# Designing an antibody Fv against a DUF2283 domain-containing protein

The target is a DUF2283 domain-containing protein from a Chloroflexota bacterium.

Target sequence: MKVTHDPETDMLYIEFEDRPSLESFELYDGIVVDLDANEHVVGIEIEDASKKLNVEEFRAALERRPAARPA

Starting Fv, with heavy chain (HC) and light chain (LC) each numbered sequentially: VH: EVKLEESGGGLVQPGRSMKLSCVASGFDLSSSIMNWVRQSPEKGLEWIAQINPKSLGSETYYSDSVKGRFTISRDDSKSSVYLQMKNLRSEDMGIYYCTWYKRPKANWGQGTSVTVSS VL: DVVMTQTPLSLPVSLGDQASISCRSSQSPLNENLRPELHWYLQKPGQSPKLLIHRYKSRISGVPDRFSGSGSGTDFTLKISRVEAEDLGVYFCSQRLRNSLTFGGGTKLELK

Predicted structure:
């Protein structure tokens, strides 16, 4: 998973897969889901991200990886 | 930095063949959809062919104007995309670009010129 | 096949003018929730096209905010609020389709 934020355009992108997107759905204004050929989600775009969420906290939360619990 | 560099263009007689190459760097070509686009003063920008990565079945697609005459291919180990052009016609004359898009980026090479003249 | 109809073919302006370029796709959306993969490019003489706007309204980083894209359905517009000399050249709209690309015929933005 790779998360990028462009501070100039204020676009946040969550990339789940490094595969091409062939279709995109807008779930809500400025929240776009990218789909591959099999309709699997490969990424999510969040426009005007700083108006919708705390970008720094969001990126920090996604980059945290708690230790896996013993089975 | 994404770079695309086309080569292989030049002067060719009608009915003959020519192979164009595109060398890519700065991104993972093996996971990318790649296209050839040509530009002429008469028709402007015209899509020619698309090749999908292996993850999408390595499918190829062609405009009707070149179907059966042109073949797009890739060699991911050489970071390269090719366009084999057979039975060239005067209508095929133009500048040929390879193009790459991965939101929010798009890159085109500098182009390679194809002149079809008797 | 999808046809992109771009107007005008030539748009003479004075520096500081507002400019508006239209692009119409022959393909109707099958689903109103699909985000159009419509892009705007600028090509300056002797150069390859450069991407300005992707997904019909989203500016590329480094593109001045005087450029804006809009649209709905099959109709899309690129606007330049105050034309500068560096904006002159040929503008193309493009639609990314599942298995192909298509391009408008271009609009030459030039001084009167």
């Amino acid at each position: 998973m790779k998360v990028t934020h462009d501070p100039e355009t204020d676009m946040l992108y969550i990339e789940f897969e490094d595969r091409p997107s062939l279709e995109s759905f807008e779930l809500y204004d400025g929240i776009v889901v990218d789909l591959d050929a099999n309709e699997h989600v490969v990424g999510i775009e969040i426009e005007d991200a700083s108006k919708k969420l705390n970008v720094e906290e969001f990126r920090a939360a996604l980059e945290r990886r708690p230790a896996a619990r013993p089975a | 930095e994404v770079k695309l560099e086309e080569s292989g263009g030049g002067l060719v007689q009608p009915g003959r063949s020519m192979k164009l190459s595109c060398v890519a760097s700065g991104f993972d070509l093996s996971s990318s959809i790649m296209n050839w686009v040509r530009q002429s003063p008469e028709k402007g920008l015209e899509w020619i062919a698309q090749i999908n990565p292996k993850s999408l079945g390595s499918e190829t697609y062609y405009s009707d104007s070149v179907k059966g005459r042109f073949t797009i291919s890739r060699d991911d180990s050489k970071s390269s995309v090719y366009l084999q052009m057979k039975n060239l016609r005067s209508e095929d004359m133009g500048i040929y670009y390879c193009t790459w898009y991965k939101r929010p980026k798009a890159n085109w090479g500098q182009g390679t010129s194809v002149t079809v003249s008797s | 096949d999808v046809v992109m109809t771009q107007t005008p073919l030539s748009l003479p302006v004075s520096l500081g003018d507002q400019a508006s370029i239209s692009c119409r796709s022959s393909q109707s959306p099958l689903n109103e929730n699909l985000r159009p993969e419509l892009h705007w490019y600028l090509q300056k003489p002797g150069q390859s096209p450069k991407l300005l706007i992707h997904r019909y309204k989203s500016r590329i980083s480094g593109v001045p905010d005087r450029f804006s894209g809009s649209g709905s359905g099959t109709d899309f517009t690129l606007k330049i609020s105050r034309v500068e000399a560096e904006d002159l050249g040929v503008y193309f709209c493009s639609q990314r389709l599942r298995n192909s690309l298509t391009f408008g015929g271009g609009t030459k933005l030039e001084l009167k």

All structures and binding effects described here come from computation, and none is a laboratory measurement.

## Round 1: HC position 102

The starting Fv is the first template, the design against which a variant is judged. The change is K to N at HC position 102, in CDR-H3, where the lysine forms salt bridges with target E15 and D18.

Predicted affinity decreases, and the template stands. HC N102 makes no steady contact, probably because a short, neutral amide can neither reach these carboxylates nor offset their charge.

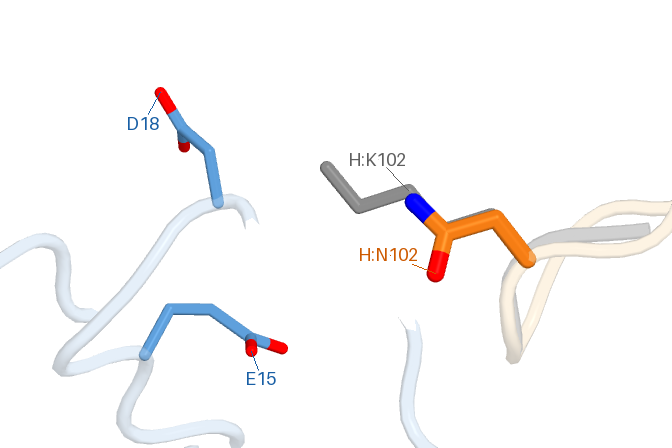
K to N at HC position 102 beside target E15 and D18, with the old side chain in gray, the new one in orange and target residues in blue. Only one of the repeated predictions is pictured each time, with dashes for its possible hydrogen bonds; the text follows the consensus of the predictions, so the two can differ.

## Round 2: HC position 56

In CDR-H2, the change is L to Y at HC position 56. The leucine rests against target P20 and L22.

The variant is superior by the score and becomes the template. HC Y56 keeps both contacts, extends to target R19, D36 and A37, and hydrogen bonds to the backbone of P20. Tyrosine likely suits this partly polar patch because it combines a broad ring for packing with a hydroxyl for hydrogen bonding.

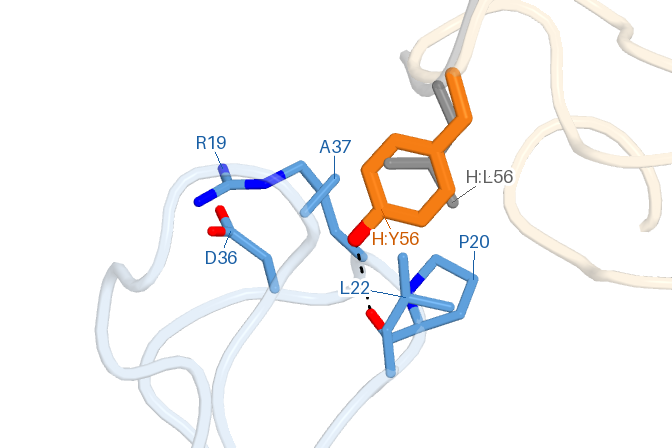
L to Y at HC position 56, with target R19, P20, L22, D36 and A37.

## Round 3: HC position 55

Next door, the change is S to R at HC position 55. The serine only grazes target R19.

Predicted affinity is much lower, so the serine stays. HC R55 lies against target R19, bringing positive charges together, while HC Y56 loses its packing on P20 and HC S31 its hydrogen bond to D18. Repulsion and crowding are the likely causes: even an acidic target has spots unsuited to arginine.

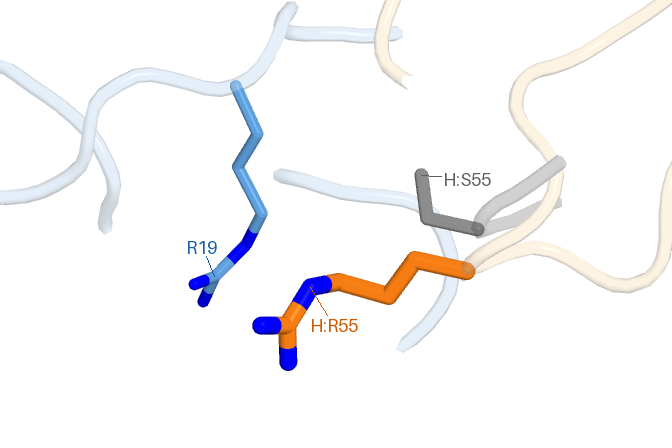
S to R at HC position 55, with target R19.

## Round 4: LC position 36

The change is P to L at LC position 36, in CDR-L1. The proline has no lasting contact with the target.

Predicted affinity is about the same, and the change is not kept. LC L36 packs against target S24, F25 and V32, but the backbone hydrogen bonds from LC N33 to E26 and from LC R35 to S24 disappear. The new packing may merely compensate for poorer pairing with the target's strand.

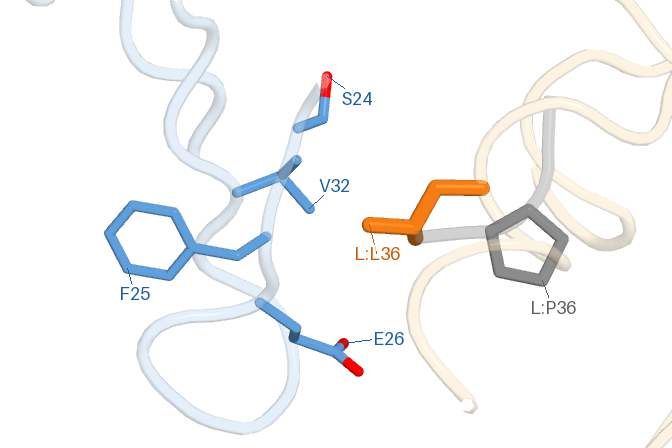
P to L at LC position 36, with target S24, F25, E26 and V32.

## Round 5: LC positions 35, 59 and 96

Three LC arginines change together: R to Q at position 35, R to S at position 59 and R to E at position 96. LC R35, in CDR-L1, pairs its backbone with target S24, packs on S24 and V32, and forms salt bridges with E26 and E47. LC R59, in CDR-L2, brushes E8 and T9, and LC R96, in CDR-L3, hydrogen bonds to the backbone of S21.

Together they are expected to hurt greatly, and none is kept. LC Q35 retains the backbone bond and packing but lacks the salt bridges. LC S59 packs on target T9, and LC E96 has no steady partner. Removing so much positive charge opposite an acidic surface is a plausible cause, though each change's share is unknown.

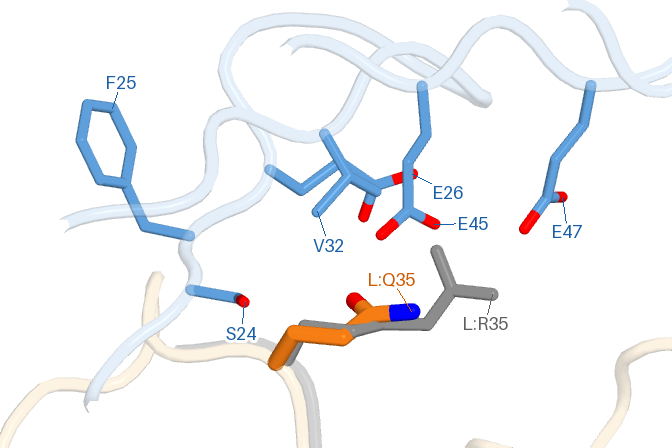
R to Q at LC position 35, with target S24, F25, E26, V32, E45 and E47.

## Round 6: LC position 33

The change is N to H at LC position 33, in CDR-L1, whose backbone hydrogen bonds to that of target E26.

Predicted affinity barely moves, and the template keeps its asparagine. LC H33 preserves the bond and packs on target F25. A backbone bond needs no particular side chain, which may explain the tolerance.

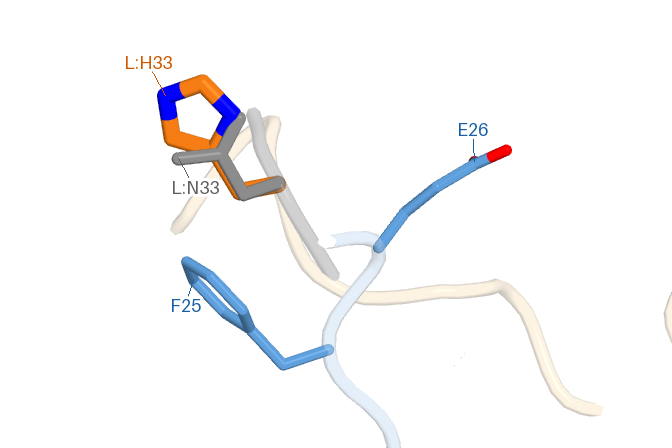
N to H at LC position 33, with target F25 and E26.

## Round 7: HC position 56 and LC positions 34 and 61

This round combines Y to W at HC position 56, L to H at LC position 34 and S to W at LC position 61. HC Y56 covers the patch around target P20, LC L34 in CDR-L1 packs on E23, and LC S61 in CDR-L2 hydrogen bonds to D6 and E8.

The variant is far inferior by the score and is dropped. HC W56 still packs on target P20, L22, D36 and A37, but loses R19 and the hydrogen bond to P20. LC H34 stays on E23. LC W61 packs on D6 and P7 without the serine's hydrogen bonds, and LC G62 loses its backbone bond to E8. Trading polar bonds for bulk may be costly at either tryptophan site.

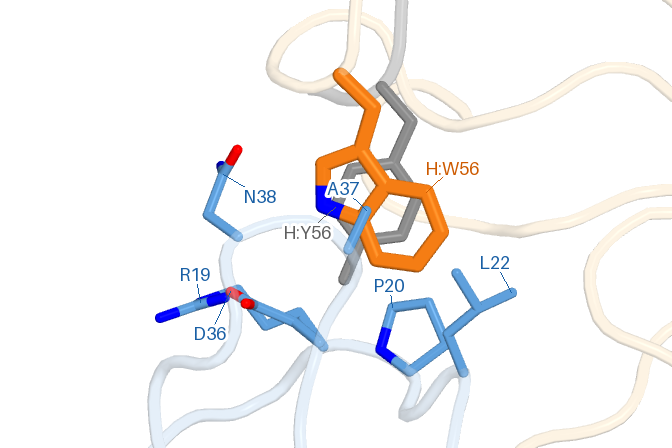
Y to W at HC position 56, with target R19, P20, L22, D36, A37 and N38.

## Round 8: HC position 31

In CDR-H1, the change is S to A at HC position 31. The serine hydrogen bonds to target D18.

The variant is level with the template by the score and is set aside. HC A31 only skims target D18 and P20. The lost bond apparently contributes little, perhaps because water can replace it.

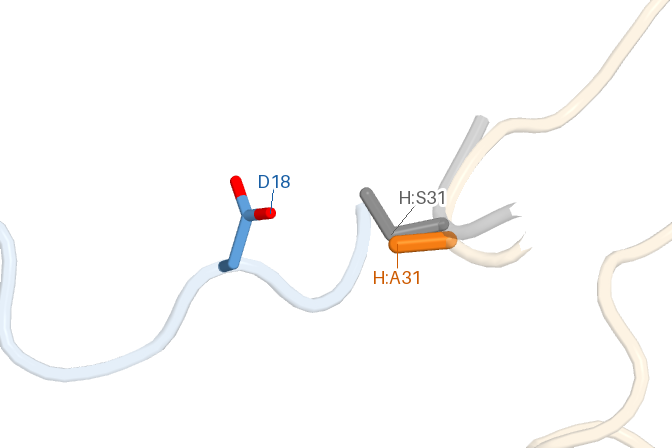
S to A at HC position 31, with target D18.

## Round 9: HC position 56

The change is Y to D at HC position 56. The tyrosine packs on target R19, P20, L22, D36 and A37 and bonds to the P20 backbone.

Predicted affinity is lower, so the tyrosine remains. HC D56 retains only a faint touch on target A37. Aspartate is probably too small and polar to cover P20 and L22, and its charge is a poor match for nearby D36.

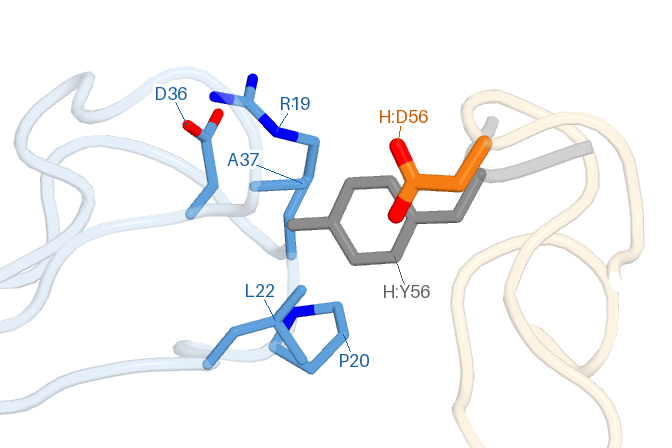
Y to D at HC position 56, with target R19, P20, L22, D36 and A37.

## Round 10: HC position 28 and LC positions 57 and 58

The changes are D to N at HC position 28, K to R at LC position 57 and S to N at LC position 58. HC D28, in CDR-H1, sits near the like charge of target D18. In CDR-L2, LC K57 forms salt bridges with D29 and E47, and LC S58 hydrogen bonds to E47.

Predicted affinity increases, and all three enter the template. HC N28 now hydrogen bonds to target D18. LC R57 adds a salt bridge with E26, as its broad guanidinium group can engage several carboxylates. LC N58 keeps the bond to E47 and packs on M11 and E47. Relieved repulsion, wider charge pairing and closer packing could each contribute, but none is tested alone.

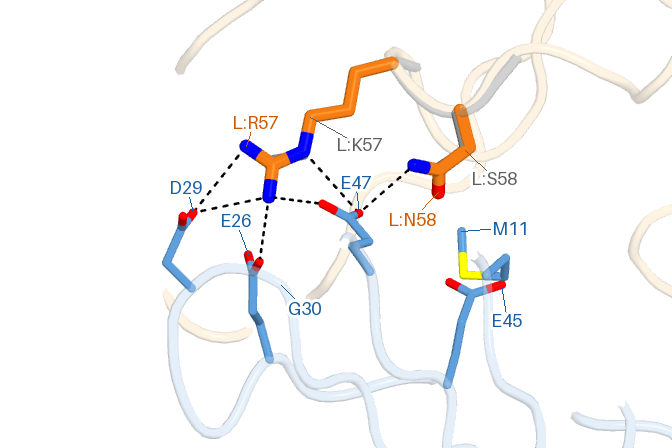
K to R at LC position 57 and S to N at LC position 58, with target M11, E26, D29, G30, E45 and E47.

## Round 11: HC position 104

The change is P to F at HC position 104, a CDR-H3 residue with no steady target contact.

It is expected to hurt and is not adopted. HC F104 packs on target M11, Y13 and E45, while HC R103 loses its packing and salt bridge with E45. The ring may crowd its neighbor, or the loop may need proline's rigidity; the contacts alone do not settle the cause.

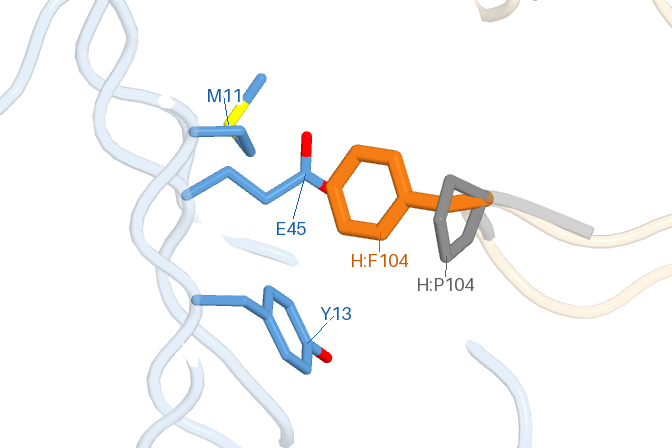
P to F at HC position 104, with target M11, Y13 and E45.

## Round 12: LC position 36

The change from P to L at LC position 36 returns on the updated template, where the proline still has no steady partner.

Predicted affinity is again essentially unchanged, and the proline stays. LC L36 packs on target S24, F25 and V32, and the backbone pairing of LC N33 and LC R35 is lost, although LC N33 bonds to the E26 backbone in another way. The repeat supports the idea of an even trade.

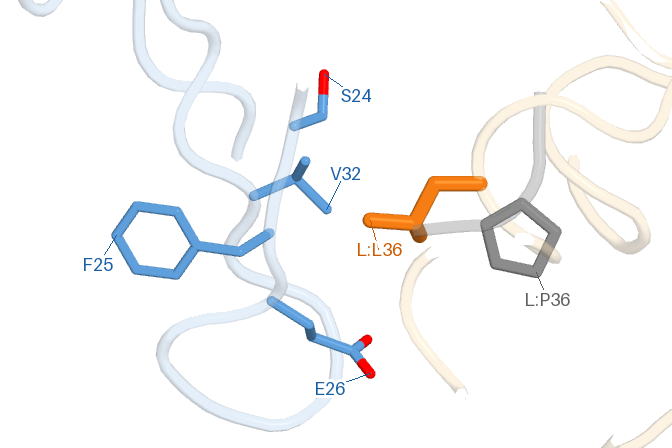
P to L at LC position 36, with target S24, F25, E26 and V32.

## Round 13: HC position 103 and LC positions 34 and 36

This variant carries R to Q at HC position 103, L to I at LC position 34 and P to L at LC position 36. HC R103, in CDR-H3, packs on target Y13 and E45 and forms a salt bridge with E45. LC L34 packs on E23, and LC P36 lacks steady contacts.

The score shows no clear difference, so the template holds. HC Q103 hydrogen bonds to target Y13 and S21 and packs on both and on D34. LC I34 has no steady contact, and LC L36 again gains packing as backbone pairing is lost. Glutamine's new bonds may offset the missing salt bridge, which suggests that losing this bridge does not fully explain round 11.

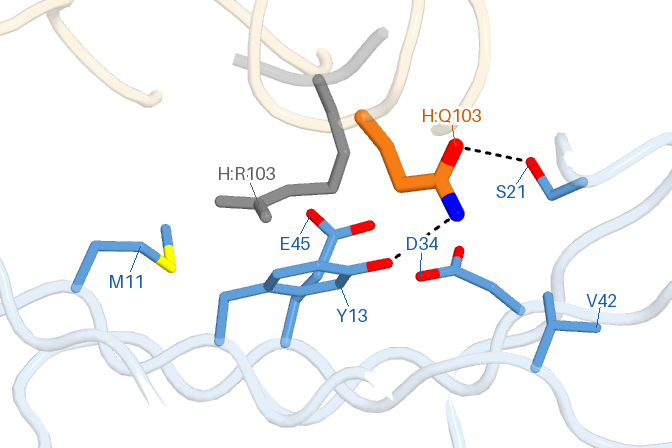
R to Q at HC position 103, with target M11, Y13, S21, D34, V42 and E45.

## Round 14: HC position 30

The change is S to G at HC position 30, in CDR-H1, where the serine has no lasting contact with the target.

Predicted affinity holds steady, and the change is left out. HC G30 makes no steady contact either, consistent with a position outside the interface.

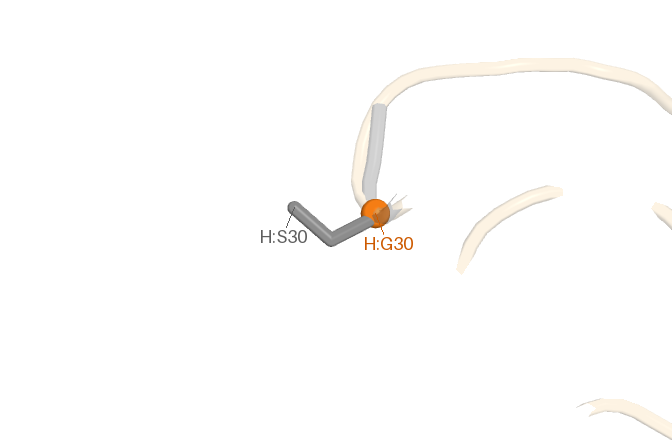
S to G at HC position 30, with no target residue close enough to be drawn.

## Round 15: HC positions 58 and 103 and LC position 37

The changes are S to D at HC position 58, R to Q at HC position 103 and E to G at LC position 37. HC S58, in CDR-H2, has no steady contact. HC R103 engages target Y13 and E45, and LC E37, in CDR-L1, hydrogen bonds to S24.

The combination is inferior by the score and is discarded. HC Q103 bonds to target Y13 and the S21 backbone, while HC D58 and LC G37 make no steady contacts. HC N28 also loses its bond to D18, and HC Y56 its packing on P20. Since the glutamine is tolerated in round 13, suspicion falls on the lost S24 bond, glycine's flexibility or the new aspartate, though the accompanying changes differ.

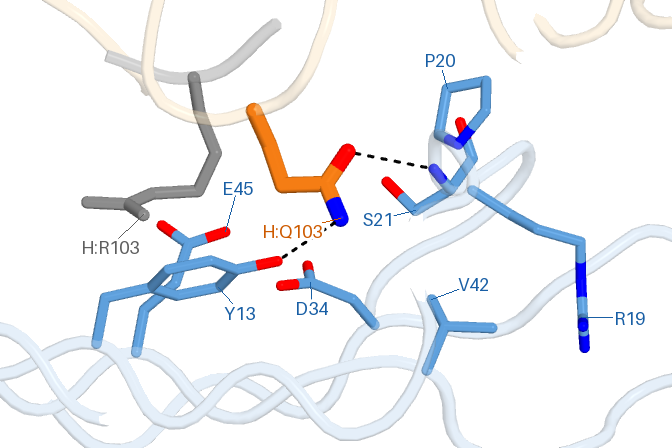
R to Q at HC position 103, with target Y13, R19, P20, S21, D34, V42 and E45.

## Round 16: HC position 56 and LC positions 55 and 57

The changes are Y to F at HC position 56, R to I at LC position 55 and R to N at LC position 57. HC Y56 packs around target P20 and bonds to its backbone. In CDR-L2, LC R55 hydrogen bonds to S24 and forms salt bridges with D34 and E45, while LC R57 pairs with E26, D29 and E47.

Predicted affinity decreases sharply, and the template is retained. The variant cannot be placed reliably on the target, so its contacts are unknown. Losing both arginines opposite the acidic strands is a plausible cause, and the missing tyrosine hydroxyl may add to it.

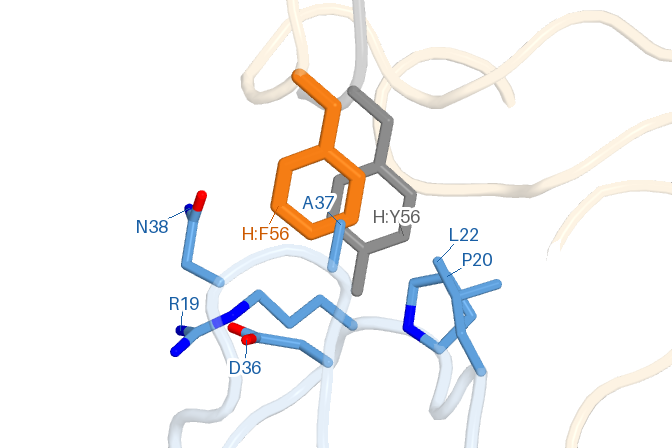
Y to F at HC position 56, with target R19, P20, L22, D36, A37 and N38.

## The resulting design

The best design is the template from round 10. It carries D to N at HC position 28, L to Y at HC position 56, K to R at LC position 57 and S to N at LC position 58. Its predicted affinity is much higher than that of the starting Fv, and its interface is modelled with confidence.

Final sequence: VH: EVKLEESGGGLVQPGRSMKLSCVASGFNLSSSIMNWVRQSPEKGLEWIAQINPKSYGSETYYSDSVKGRFTISRDDSKSSVYLQMKNLRSEDMGIYYCTWYKRPKANWGQGTSVTVSS VL: DVVMTQTPLSLPVSLGDQASISCRSSQSPLNENLRPELHWYLQKPGQSPKLLIHRYRNRISGVPDRFSGSGSGTDFTLKISRVEAEDLGVYFCSQRLRNSLTFGGGTKLELK

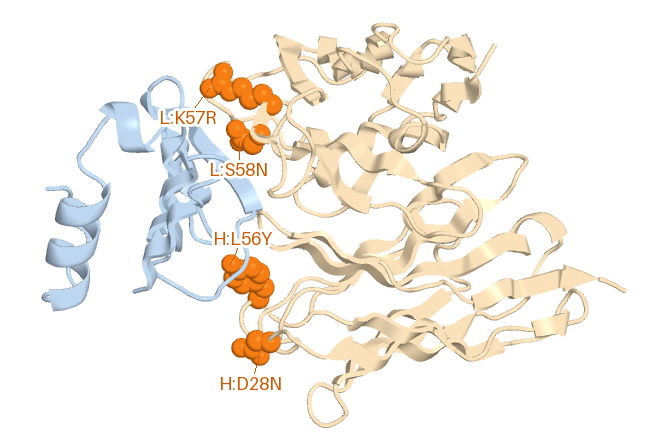
The whole final complex, with the target in pale blue, the binder in pale orange and side chains that differ from the start as orange spheres.

## What this target wants from a binder

The predictions favor long, positive side chains facing the target's carboxylates. HC K102 pairs with target E15 and D18, and LC R35, R55 and R57 cover E26, D29, D34, E45 and E47. The lysine is tested alone, whereas the evidence for these arginines comes from combined changes.

At the patch around target P20 and L22, the favored residue is tyrosine at HC position 56, offering both packing and a backbone hydrogen bond. Small, neutral polar residues appear to suit the other acidic spots: HC N28 beside D18, LC N58 beside E47 and LC S61 beside D6 and E8. HC positions 30 and 31 and LC positions 33 and 36 tolerate the changes tried.

The predictions argue against arginine at HC position 55, next to target R19, against aspartate at HC position 56, and against stripping positive charge from the LC loops. Extra bulk that displaces existing polar contacts also brings no predicted gain, as with phenylalanine at HC position 104 and leucine at LC position 36.